User: The target is the pentacotripeptide-repeat region of a PRORP domain-containing protein from Amborella trichopoda.

Target sequence: MTQEAKQVINEMLENELKPDYYIYSSLIDRLVRVEELEEAFSVKDKMVTTSIQPSAITYNMLIHGVCKKGMVKDADKLLDEMVRMGYTPDSMAYTSVIEGHCKNQNLAEAFDLLAKMKQRKVKPYVCGNL

Starting nanobody, numbered sequentially along the chain: QVQLVESGGGVVQPGRSLRLSCAASGSILYISVSGWYRQAPGKQRELVASIRSYGGSTNYADSVKGRFTISRDNSKNTMYLQMNSLKPEDTAVYYCYAKIYEVLPDRDLRLETYWGQGTQVTVSS

Advisor: Every structure and outcome here comes from computational prediction of the binding interface, not from measurement.

User: What does L29M/Y54N/V103I do to the starting nanobody?

Advisor: It is expected to hurt badly. In the start, our baseline, CDR1's L29 nestles against target P19, I23, Y24 and L27. CDR2's Y54 rests on target E38 and E39, and CDR3's V103 on target L17 and I23. The variant cannot be placed reliably. Reshaping the hydrophobic contacts or losing the aromatic ring could be responsible.

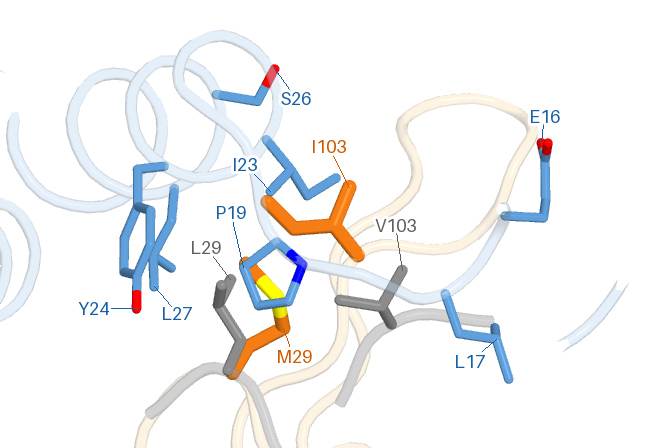
L29M and V103I are laid onto the baseline's pose near target L17, P19, I23 and Y24, with old side chains gray, new ones orange and target residues blue. Only one of the repeated predictions is pictured each time, with dashes for its possible hydrogen bonds; the text counts only contacts that most of the models share.

User: What about S27L/I28R/R107Y?

Advisor: The predicted loss is large. In CDR1, S27 touches target L17 and I28 only grazes target P19. CDR3's R107 forms a salt bridge with target D20 and hydrogen bonds to the backbone of target E16 and K18. Tyrosine lacks that positive charge, a plausible cause, but the variant's placement is uncertain and no substitution is isolated.

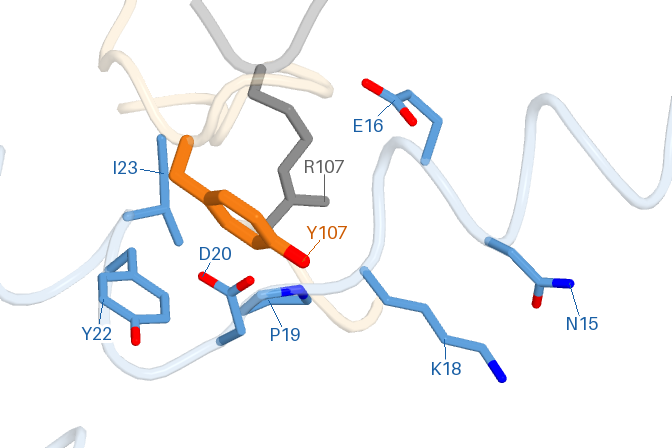
R107Y is overlaid on the baseline's pose beside target E16, K18 and D20.

User: And L29V/R107Y/L109I?

Advisor: This is expected to hurt severely. Besides removing R107's charge, it shortens L29 and moves the branch point of CDR3's L109, which lies along target I23, S26, L27 and R30. No dependable binding arrangement emerges, and the blame cannot be divided.

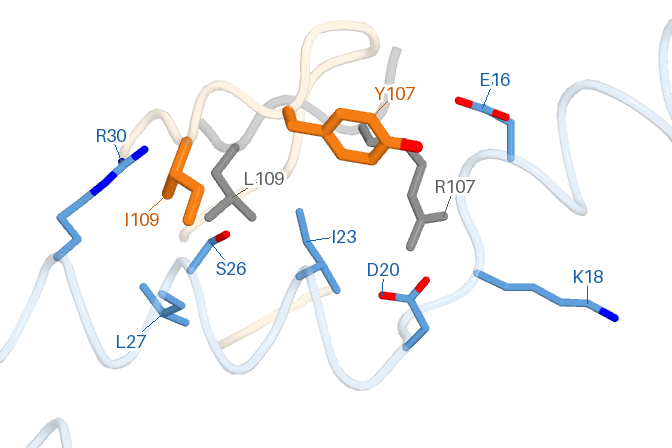
R107Y and L109I are overlaid on the baseline's pose near target D20, I23, L27 and R30.

User: How does L109P fare alone?

Advisor: It brings a large predicted loss, leaving the nanobody without a well-defined position on the target. Proline offers less side chain to the helical surface around target I23 and L27, and it restricts the backbone. In this baseline, CDR3 may be unable to accommodate that.

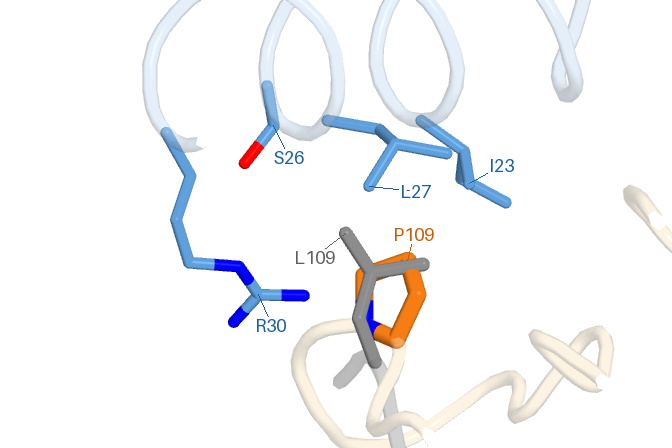
L109P is shown with target I23, S26, L27 and R30.

User: What happens with P105K?

Advisor: It is expected to hurt. P105, in CDR3, only brushes target L17, so that contact hardly explains why the modelled complex becomes uncertain. Perhaps proline holds the loop in a shape that flexible lysine does not.

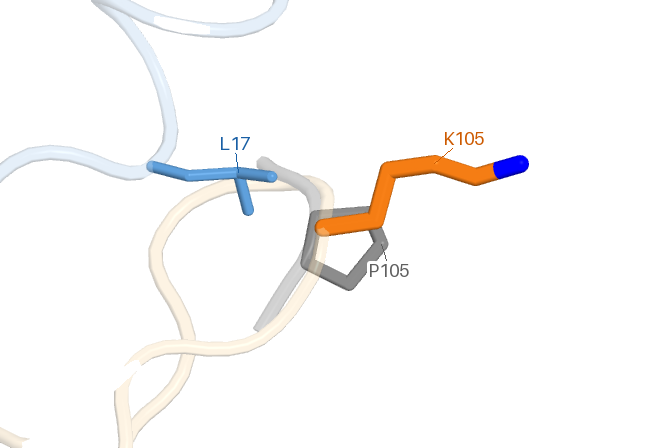
P105K is shown beside target L17.

User: And L109I on its own?

Advisor: That is a predicted gain, and it becomes the baseline. Isoleucine keeps the contacts with target I23, L27 and R30, gives up S26, and adds a backbone hydrogen bond to R30. Branching closer to the backbone may seat the loop better while preserving hydrophobic contact. The earlier loss with L29V/R107Y/L109I therefore probably owes more to the other substitutions.

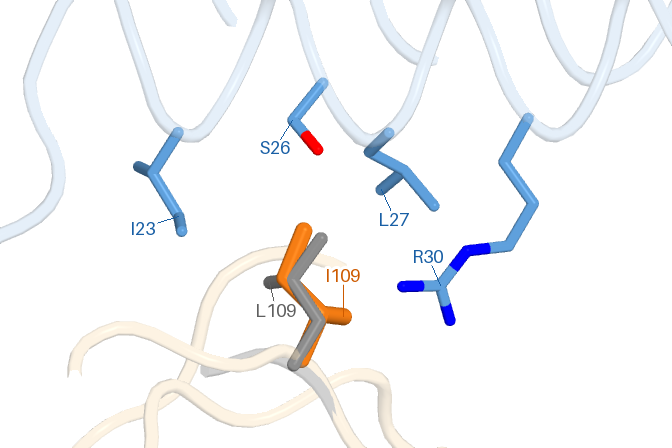
L109I is shown with target I23, S26, L27 and R30.

User: What does S32E/V103I/R107G do?

Advisor: A large loss is predicted. CDR1's S32 hydrogen bonds to target E39, and glutamate would put like charges together. Glycine removes R107's salt bridge to target D20, while V103I adds bulk near target L17 and I23. Any of these could contribute, and the variant has no trustworthy placement to inspect.

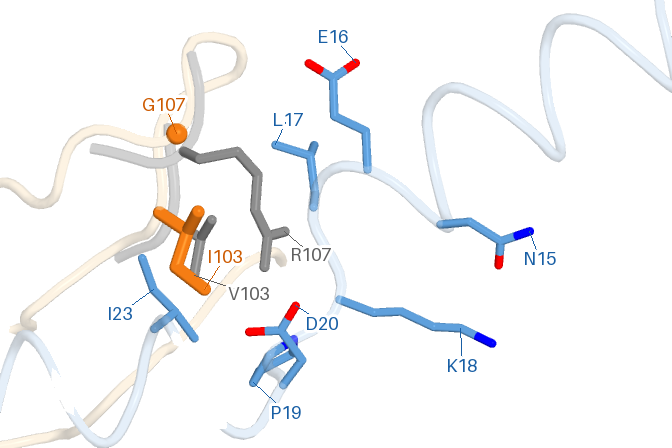
R107G and V103I are overlaid on the baseline's pose near target E16, L17, D20 and I23.

User: How about Y30F/G55H/S57I?

Advisor: This step is expected to help. In CDR1, F30 loses tyrosine's hydrogen bond to target S42 but still lies against target E39, S42, V43 and K46. In CDR2, where glycine made no lasting contact, H55 meets target F41 and hydrogen bonds to target D74. Position 57 stays off the target.

Nearby, binder R52 gains a salt bridge with target E38, and binder Y54 gains contact with target F41 and a backbone hydrogen bond to S42. Binder P105 slips off target L17. Broader CDR2 engagement plausibly explains the gain, though no substitution is isolated. All three carry forward.

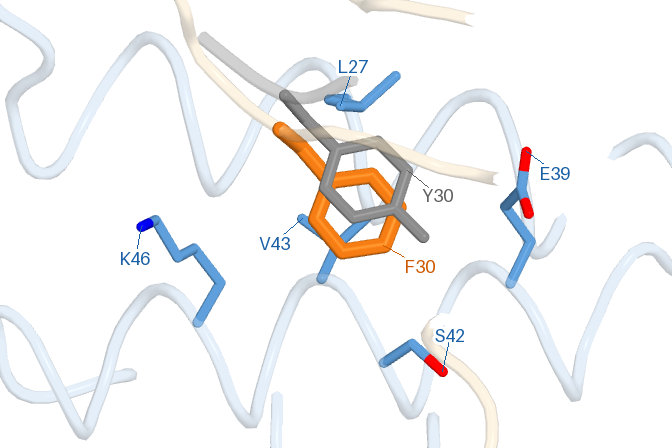
Y30F is shown with target E39, S42, V43 and K46.

User: What is the effect of T113D?

Advisor: The prediction is essentially unchanged. Neither threonine nor aspartate at this CDR3 position keeps in touch with the target, so the new charge apparently has nothing there to act on. The baseline keeps T113.

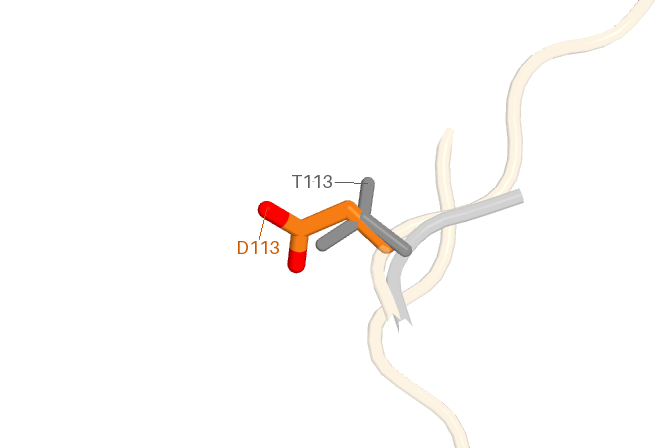
T113D is shown with no target residue close enough to draw.

User: And V33E?

Advisor: It is expected to make little difference. Position 33 neighbors interface residues in CDR1, but neither side chain engages the target, which probably explains the tolerance. The baseline stays as it is.

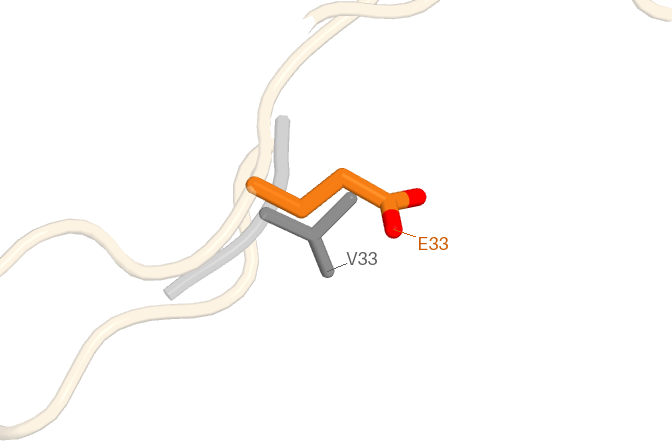
V33E is shown without target residues, as none lies close enough.

User: What about F30H/V33E/I109P?

Advisor: Together they give a predicted gain and form the new baseline. H30 restores a hydrogen bond to target S42 and stays against V43 and K46, though it leaves E39. Histidine combines a flat ring with polar atoms, which may suit this mixed surface. E33 still makes no contact. P109 keeps target I23 and L27, and meets target R30 through a backbone hydrogen bond in place of packing.

Elsewhere, binder P105 returns to target L17 and binder R107 reaches target I23. Binder L29 loses target L27, and binder Y54 loses its backbone bond to target S42. Since V33E alone was neutral, the other substitutions are likelier contributors, but they cannot be separated. Proline at 109 was costly in the starting design, so its effect seems to depend on the surrounding sequence.

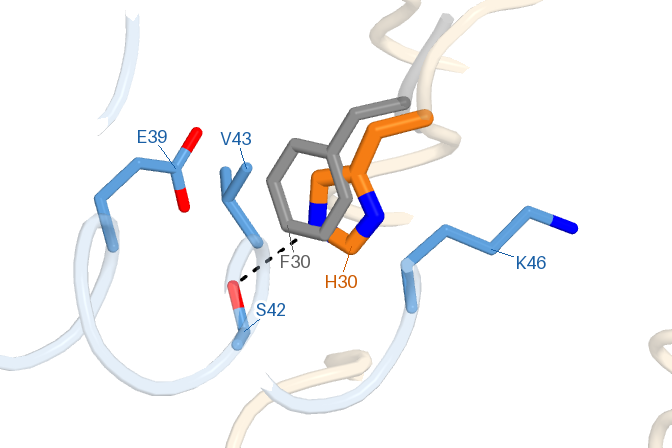
F30H is shown with target E39, S42, V43 and K46.

User: What does L29A/H55G/P109I do?

Advisor: It is expected to hurt greatly. Alanine removes most of the side chain lying against target P19, I23 and Y24, and glycine removes the ring that reaches target F41 and D74. The complex is no longer modelled with confidence. G55 and I109 both served in earlier baselines, which casts suspicion on L29A without proving it responsible.

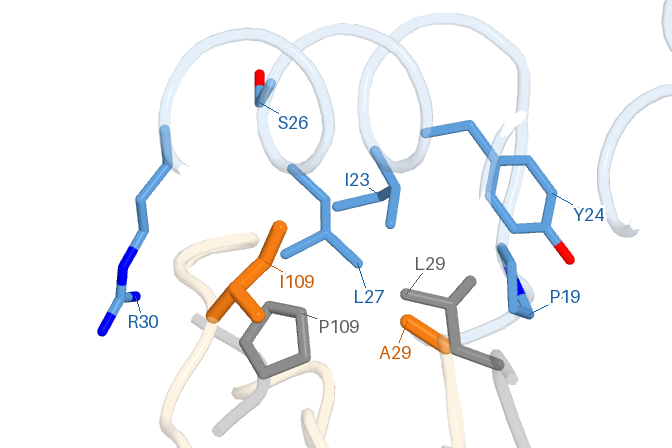
L29A and P109I are shown with target P19, I23, Y24, L27 and R30.

User: How does Y101N fare?

Advisor: The result is a large predicted loss. In the baseline, CDR3's Y101 lies against target L27 and E39 and hydrogen bonds to E39. Asparagine is polar but much shorter and has no ring, so it probably cannot span both. No convincing bound position remains.

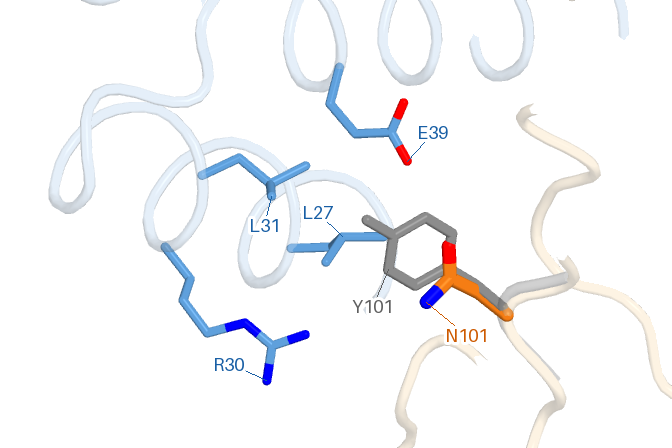
Y101N is overlaid on the baseline's pose near target L27, R30, L31 and E39.

User: And Y101H?

Advisor: That is expected to hurt too, though less than asparagine. H101 keeps target L27 but loses E39 entirely. Binder L29 also leaves target P19, and binder V103 and P105 leave target L17. A ring seems to preserve part of the fit, while tyrosine's longer reach and hydroxyl may be needed to hold E39 and steady the neighboring contacts.

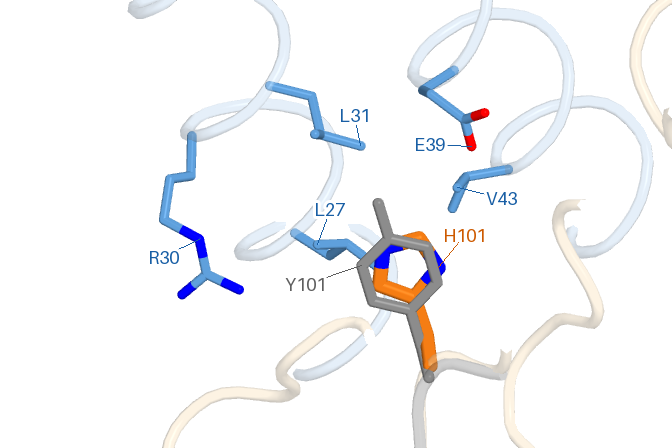
Y101H is shown with target L27, R30, L31, E39 and V43.

User: What about L29D/H30N/P109W?

Advisor: The predictions show a heavy loss. Aspartate brings charge to the hydrophobic patch at target P19, I23 and Y24. Asparagine removes the ring beside target V43 and K46, and tryptophan may crowd target I23 and L27. The variant's position is too uncertain to tell which matters most.

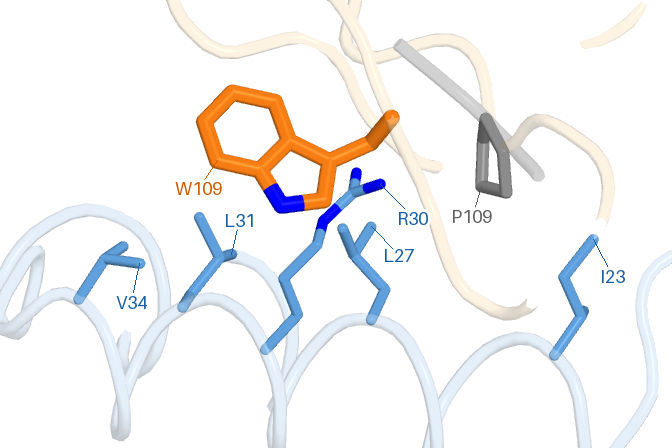
P109W is overlaid on the baseline's pose near target I23, L27, R30 and L31.

User: Which design comes out best, and what does this target want from a binder?

Advisor: The best carries Y30H/V33E/G55H/S57I/L109P, a large predicted gain over the start, with a confidently modelled interface.

Its sequence is: QVQLVESGGGVVQPGRSLRLSCAASGSILHISESGWYRQAPGKQRELVASIRSYHGITNYADSVKGRFTISRDNSKNTMYLQMNSLKPEDTAVYYCYAKIYEVLPDRDPRLETYWGQGTQVTVSS

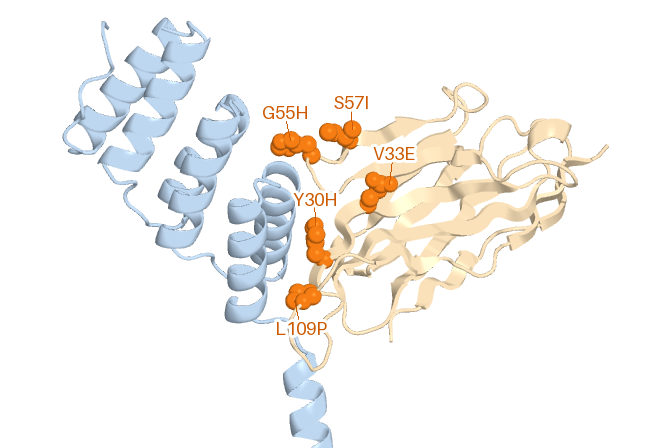
The final complex is shown with the target pale blue, the binder pale orange and side chains that differ from the start as orange spheres.

The predictions favor hydrophobic cover over target L17, P19, I23, Y24 and L27, supplied by binder L29, V103, P105 and position 109. At 109 they favor a compact nonpolar residue with a backbone hydrogen bond to target R30: isoleucine helps alone, while proline is favored only in the later combination. At 101 they favor tyrosine, linking target L27 to E39. A ring at 30 suits target S42, V43 and K46, and binder Y54 and H55 cover target F41 while hydrogen bonding to D74.

Around these contacts, the favored design pairs binder R107 with target D20, binder R52 with target E38, and binder D108 with target R30, and keeps the small, polar S32 beside target E39. Positions 33 and 113 tolerate acidic side chains with no evident benefit.

The predictions argue against shrinking Y101 or putting lysine at 105. They also suggest caution over replacing L29 or R107, placing an acid at 32 or adding bulk at 103 or 109, although that evidence comes only from combined substitutions.